The starting design was an 80-residue minibinder that laid two helices against a PqqD family peptide modification chaperone from Nocardioides yefusunii.

Target sequence: MSNAADAPLPAAPAAGSGALSHSPDVAHTSVDPSGRHALVDLSSPSTPPRILAGPAAVIWECVDGSRDRAAVVAAVADEVGLSPDEVRDDVEGFVGELLGLGLLREGPA

Starting binder sequence: MSEKEEIIKVLVKLAIKIYENNPEKYPKFKEVMKEIVKALGKSSSEKIRRIASKLRDFLENGKPEGIVEVGEEVLKELEQ

Predicted complex (target, then binder):
Amino acid sequence: MSNAADAPLPAAPAAGSGALSHSPDVAHTSVDPSGRHALVDLSSPSTPPRILAGPAAVIWECVDGSRDRAAVVAAVADEVGLSPDEVRDDVEGFVGELLGLGLLREGPA
Amino acid sequence: MSEKEEIIKVLVKLAIKIYENNPEKYPKFKEVMKEIVKALGKSSSEKIRRIASKLRDFLENGKPEGIVEVGEEVLKELEQ
């Protein structure tokens, strides 16, 4: 007999994410003028350094290895003095871009 | 400062930081830096070619601890 009456509750949206971290294959440092970061992807030696400035640099700094995507949104919001709702789309979009480039890693949930 | 000069400055700062704080990563960073410096050696700028040659010679032949002195010398030349 099938257990159709035991249909599971809708799955909670997967957090989709464990903690975010900088890829170990990325060398990075602060650069002048203050508030910028330079990144070099050691796994892609032909790629020139990338320079992050302004909001992008803040996002990079808020990824500390212990924060999932929502926590990074909250940390960025706090740093810039806005609400999480005001920054969420931009932060999540940029985090997704960095994940797609392999500059960030996302651990298991 | 030109784009290529900014690249050189970044590479030198990263090399020093890695040597001092994460020396186990320095051999891999050195290989990447050599590739980027090799490409810079094809610049139309005589100044960039000269600096790239100096960096390449150091990266191929120098001891890692020399990166601070060589890096400071390169940064000074970039200001000329």
């Amino acid at each position: 007999m099938s257990n159709a009456a035991d249909a599971p509750l809708p799955a909670a949206p997967a957090a989709g994410s464990g903690a975010l971290s900088h890829s170990p294959d990325v060398a990075h440092t602060s650069v002048d003028p203050s508030g910028r970061h330079a990144l070099v992807d050691l796994s892609s030696p032909s790629t020139p350094p990338r320079i992050l400035a302004g909001p992008a640099a803040v996002i990079w700094e808020c990824v500390d290895g212990s924060r999932d995507r929502a926590a990074v949104v909250a940390a960025v919001a706090d740093e810039v003095g806005l609400s999480p709702d005001e920054v969420r789309d931009d932060v999540e979009g940029f985090v997704g871009e960095l994940l797609g480039l392999g500059l960030l890693r996302e651990g298991p949930a | 400062m030109s784009e290529k000069e900014e690249i050189i400055k970044v590479l030198v700062k990263l090399a020093i930081k890695i040597y001092e704080n994460n020396p186990e990563k320095y051999p891999k960073f050195k290989e990447v830096m050599k590739e980027i410096v090799k490409a810079l050696g094809k610049s139309s700028s005589e100044k960039i070619r000269r600096i790239a040659s100096k960096l390449r010679d150091f990266l191929e032949n120098g001891k890692p601890e020399g990166i601070v002195e060589v890096g400071e010398e390169v940064l000074k030349e970039l200001e000329q």

On the binder's first helix, I7, V10 and L14 covered a largely nonpolar surface formed by the target's A27, H28, T29, A38, V40 and P49. Binder E6 made a salt bridge with target R36, and binder K17 hydrogen-bonded to the backbone of target H28. On the second helix, K28, F29 and V32 gathered around the target's L42, while K25 bonded to the backbone of target P24.

All structures and effects described here come from computer predictions of the interface, not from measurements. Each trial was compared with the baseline, the best design up to that point.

Trial 1 made the substitution I36Q on the second helix, and predicted affinity rose. The isoleucine had only grazed P45 and T47 in a target loop, whereas glutamine hydrogen-bonded to the backbone of both. Exposed loop backbone offers polar groups that an amide can pair with and a hydrocarbon cannot, which probably explains the gain. Q36 joined the baseline.

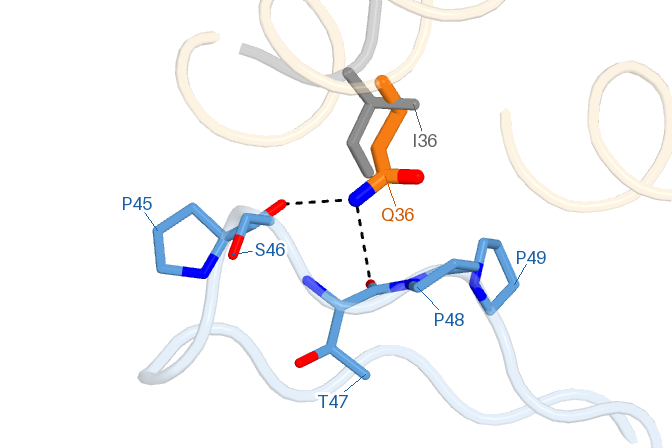
I36Q beside target residues P45 to P49, with the old side chain in gray, the new one in orange and the target's residues in blue. Here and below, any dashes link polar atoms that lie close in one sampled model; the text counts only contacts that most of the models share.

Trial 2 combined K9F on the first helix with Q36W, and the design ranked far worse. Phenylalanine removed a positive charge from near the target's R36 and settled against its V31 and I51. Tryptophan kept the bond to target P45 and reached P48 and P49, but gave up the bond to T47, and binder E35 lost touch with P45. The large ring may have suited the loop poorly, though either substitution could have been responsible. Neither was kept.

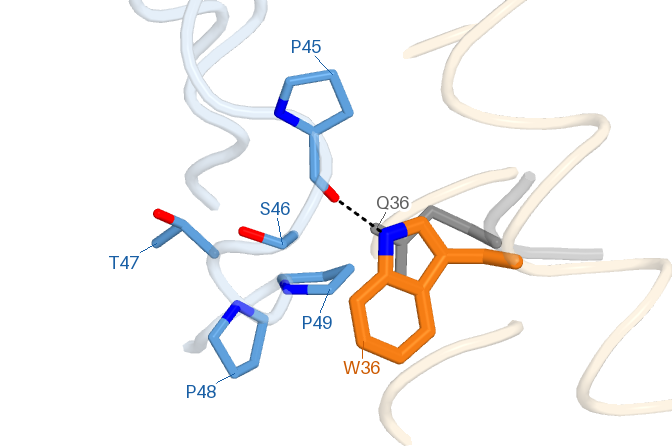
Q36W and the target's P45, S46, T47, P48 and P49.

With L14I and K17N, both on the first helix, trial 3 made the modelled interaction much stronger. At position 14, isoleucine kept leucine's contacts with the target's A27, T29 and V40, and exchanged H28 for A38. Asparagine at 17 lay against target T29, without the lysine's bond to the H28 backbone. Elsewhere, binder K9 formed a salt bridge with target D32, binder I18 met target A27, and binder K25 regained its bond to target P24. A differently branched residue and a shorter neighbor may have let the helix sit more snugly on the target's strands. Their shares of the gain could not be separated, and both were carried forward.

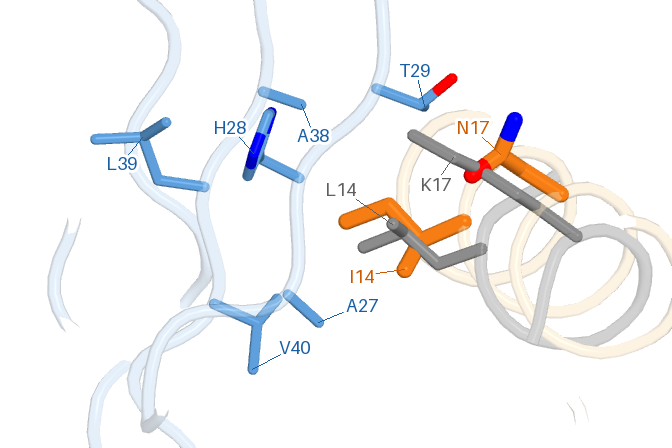
L14I and K17N with target residues A27, H28, T29, A38, L39 and V40.

Trial 4 reversed charges on the second helix with K25E and K28E, and predicted affinity fell. Glutamate at 25 lost the bond to the target's P24 backbone and found no lasting partner. Glutamate at 28 still touched target L42, but brought a negative charge close to target D25. Binder I18 also came away from target A27. Repulsion from the aspartate is a plausible part of the cost, and both lysines stayed.

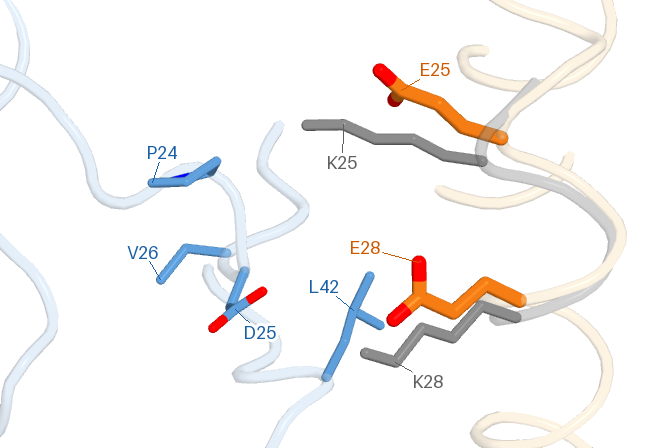
K25E and K28E near the target's P24, D25, V26 and L42.

Trial 5, S44D, left the ranking about where it was. This position lay in a binder loop, and neither serine nor aspartate made a persistent contact with the target, so the new charge presumably had little to act on. The baseline kept its serine.

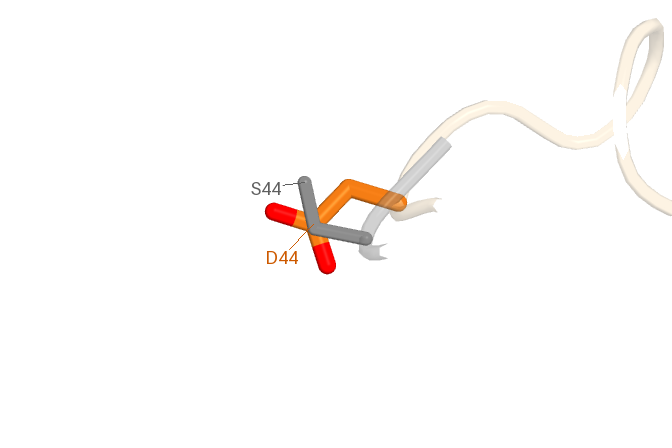
S44D, with no target residue close enough to be drawn.

In trial 6, I7R on the first helix left predicted affinity essentially unchanged. Isoleucine had rested on the target's P49, and arginine lay along both P48 and P49, its long aliphatic stem perhaps standing in for the hydrophobic residue. Binder E6 lost its contact with target I51, and the salt bridge from binder K9 to target D32 disappeared, with no clear net effect. The substitution was not adopted.

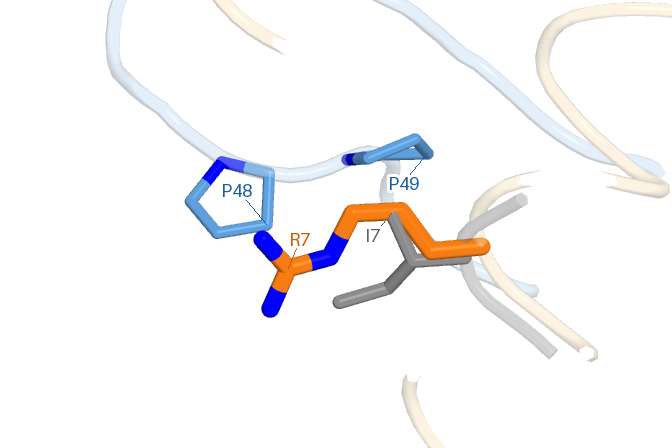
I7R next to the target's P48 and P49.

Trial 7 paired L11V on the first helix with V32I on the second, and it ranked far worse. In the baseline, L11 touched the target's P49, and V32 sat against its L42 and P45. The variant could not be placed reliably on the target, so there were no new contacts to interpret. Both substitutions were dropped.

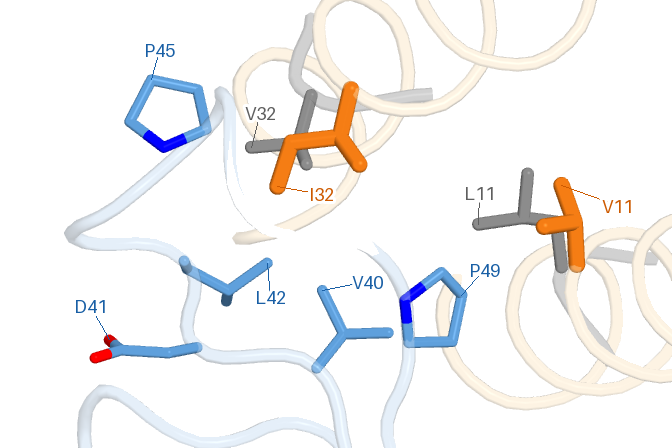
L11V and V32I with target residues V40, D41, L42, P45 and P49.

Trial 8 made V32I alone, and the modelled interaction became much weaker. Isoleucine kept valine's contacts with the target's L42 and P45 and reached V40 as well. On the first helix, however, E6 parted from target I51, I7 from target P49 and I14 from target A27. The extra methylene may have overfilled a tight spot and shifted the whole binder. This substitution could by itself account for the previous trial's drop, leaving the effect of L11V unknown. Valine stayed.

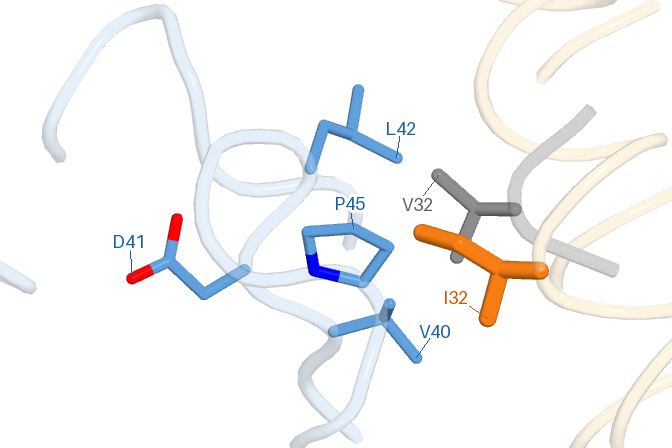
V32I among the target's V40, D41, L42 and P45.

K28V and Q36Y came together in trial 9, and predicted affinity fell sharply. Valine at 28 still met the target's L42. Tyrosine at 36 bonded to the backbone of target T47 and leaned on P48 and P49, but lost the bond to P45. On the first helix, E6 and V10 left target I51, and I7 left target P49. As with tryptophan, a ring at 36 reached the prolines while keeping only part of glutamine's hydrogen bonding. That suggests a poor fit, although neither ring was tested alone. The baseline was unchanged.

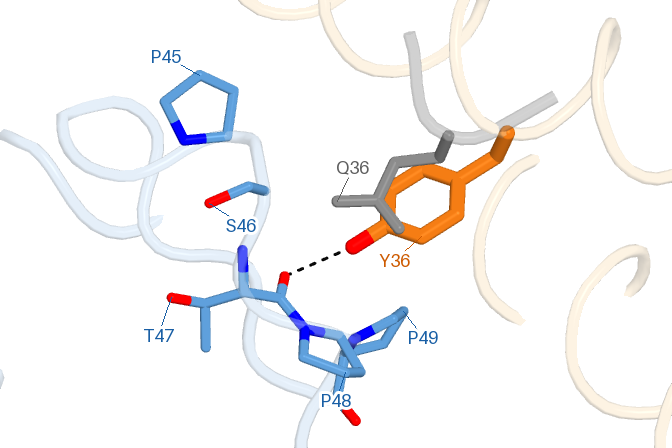
Q36Y alongside the target loop from P45 to P49.

Trial 10 introduced K13R on the first helix, and the design ranked worse. Lysine and arginine both lay against the target's V31, and the only contact lost was between binder F29 and target A27. The contacts do not clearly explain why this charge-preserving substitution hurt, and lysine was retained.

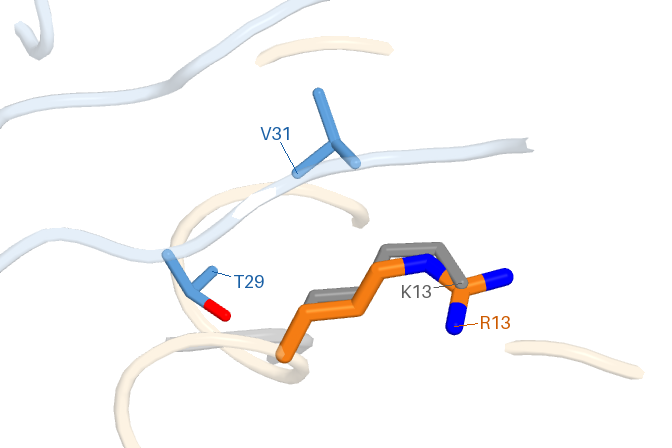
K13R with the target's T29 and V31.

Trial 11 combined E6I with V32I, and the modelled interaction weakened greatly. Isoleucine at 6 could not make glutamate's salt bridge with the target's R36, and only brushed V31, R36 and I51. Isoleucine at 32 again reached target V40. Binder K9 and K13 gained bonds to the target backbone at V31 and S30, respectively, but K9 lost its salt bridge with target D32. Since V32I had been very costly alone, the result did not show how much E6 mattered. Neither substitution was kept.

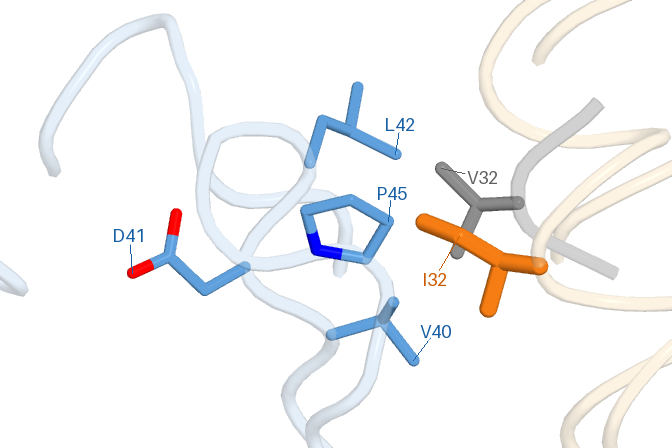
V32I and the surrounding target residues V40, D41, L42 and P45.

In trial 12, I18R on the first helix and K28L on the second lowered predicted affinity. Arginine kept the contact with the target's A27 and leucine the one with its L42, while binder K25 lost its bond to target P24. A charged group may be unwelcome beside a small nonpolar residue like A27, or the loss of positive charge near target D25 may have mattered. The pair was discarded.

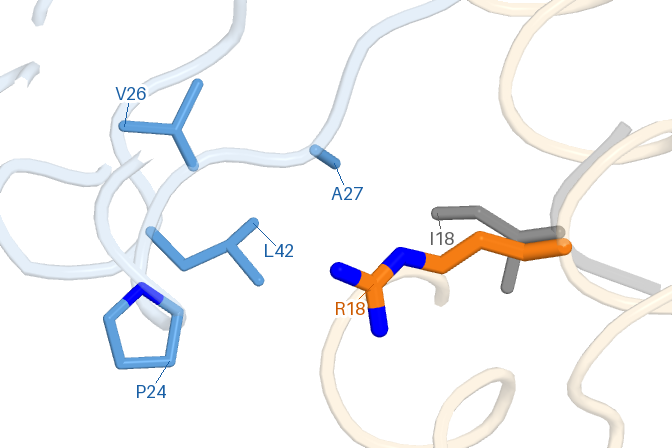
I18R near the target's P24, V26, A27 and L42.

Trial 13 tried I18L, and the design ranked better. Leucine touched the target's A27 just as isoleucine had, while binder F29 lost its own contact with that alanine. The contacts offer no clear reason for the gain, though the two isomers differ in shape and leucine generally suits helices better. L18 entered the baseline.

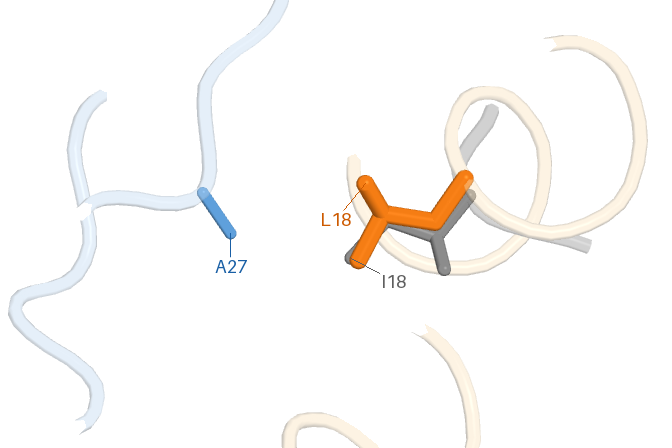
I18L beside the target's A27.

With L11F in trial 14, predicted affinity dropped steeply. The ring kept leucine's contact with the target's P49 and extended to V40, and binder F29 returned to target A27. Meanwhile, binder I7 lost target P49, binder V10 lost target I51, and binder Q36 lost its bond to target P45. Phenylalanine probably needed more room than this position offered and displaced its neighbors. Leucine remained.

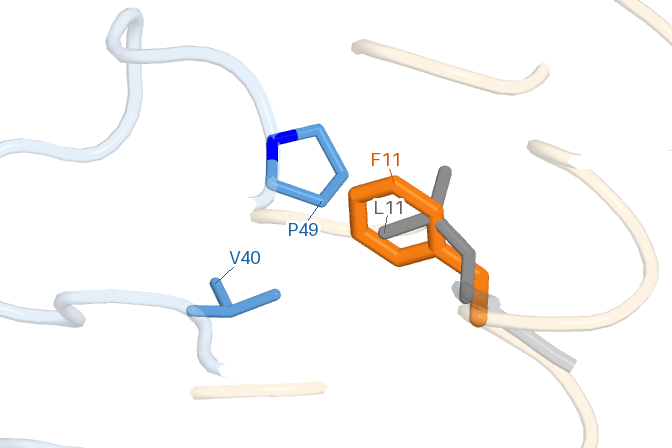
L11F with the target's V40 and P49.

Trial 15 made the substitution I14F, which ranked far worse. Phenylalanine touched everything isoleucine had and added the target's H28 and L39. The second helix also picked up contacts, but along the first, I7 came off target P49, V10 off target A38 and K13 off target V31. The ring seems to have propped that helix away from the surface, so a wider reach for one residue came at the expense of the rest. Isoleucine stayed.

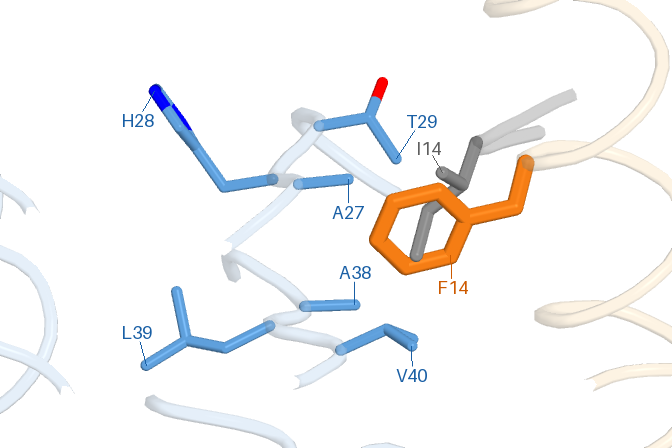
I14F over target residues A27, H28, T29, A38, L39 and V40.

Trial 16 brought L18V together with K25I, and the modelled interaction grew stronger. The shorter valine only skimmed the target's A27. Isoleucine at 25 gave up lysine's bonds to the backbone of target P24 and V26, and nestled against A27 and L42 instead. Binder I14 gained a contact with target H28, and binder F29 regained target A27. The smaller residue at 18 may have left room for a better hydrophobic cluster, though neither substitution was tested alone. The backbone bonds from position 25 were evidently replaceable, and both substitutions were carried forward.

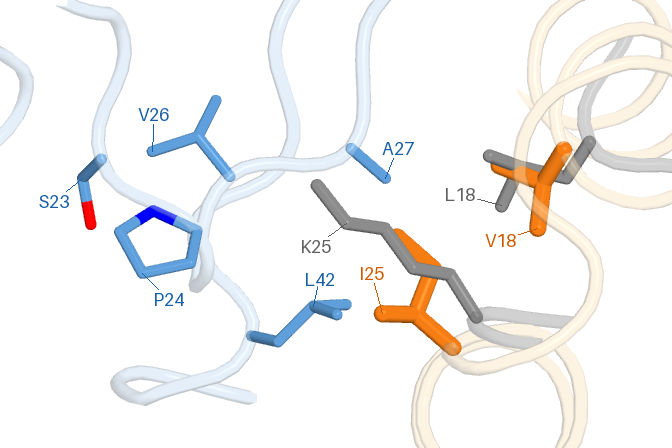
L18V and K25I with the target's S23, P24, V26, A27 and L42.

Trial 17 shortened side chains on the first helix with L11A and K13T, and predicted affinity fell a long way. Alanine no longer reached the target's P49. Threonine lost the bond that lysine now made to the backbone of target V31, and only grazed T29, S30 and V31. Binder I14 and N17 both lost their hold on target H28, and binder E35 left target P45. Both replacements were probably too short to do their predecessors' jobs, but the cost could not be divided between them. Neither was kept.

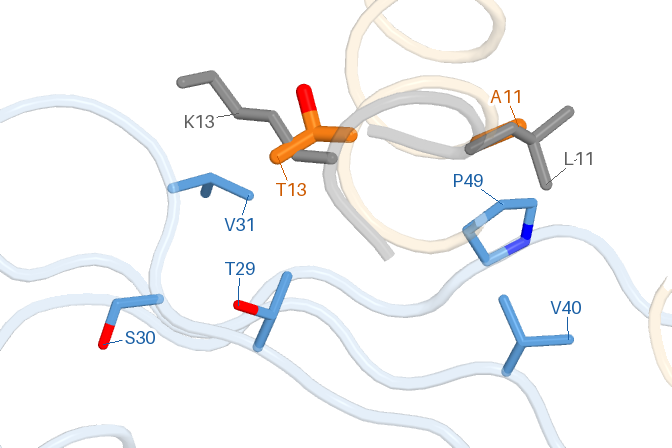
L11A and K13T with the target's T29, S30, V31, V40 and P49.

The best design overall came from trial 16 and differed from the start by L14I, K17N, I18V, K25I and I36Q. It ranked far better than the starting design, and its interface was predicted with confidence.

Final binder sequence: MSEKEEIIKVLVKIAINVYENNPEIYPKFKEVMKEQVKALGKSSSEKIRRIASKLRDFLENGKPEGIVEVGEEVLKELEQ

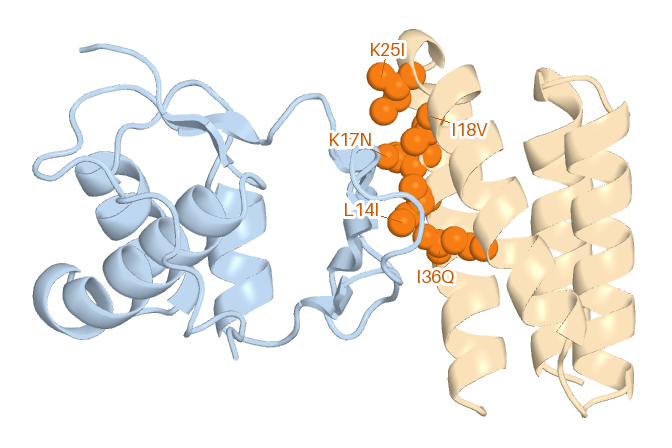
The whole final complex, with the target in pale blue, the binder in pale orange and the side chains that differ from the start as orange spheres.

For this target, the predictions favored a close-fitting hydrophobic center with polar contacts around it. On the binder's first helix, the medium-sized aliphatic residues V10, L11 and I14 covered the target's strands and P49. On the second, I25, F29 and V32 enclosed the target's A27, V40 and L42. Binder position 18 did best with an aliphatic residue, while position 7 tolerated arginine and loop position 44 tolerated aspartate.

Around that center, the clearest preference was for glutamine at binder position 36, bonding to the backbone of target P45 and T47. The best design also used K13 and N17 to bond to the target backbone at V31 and H28. Its E6, K9 and K28 formed salt bridges with the target's R36, D32 and D25, respectively, although their individual worth was not established.

Above all, the predictions argued against extra bulk in the center: phenylalanine at binder position 11 or 14, or even isoleucine at 32, gained local contacts while the design ranked far worse. Arginine at 13 was also disfavored. On evidence from paired substitutions only, the predictions discouraged aromatic rings at 36, negative charge near the target's D25, and shortening the side chains at 11 and 13.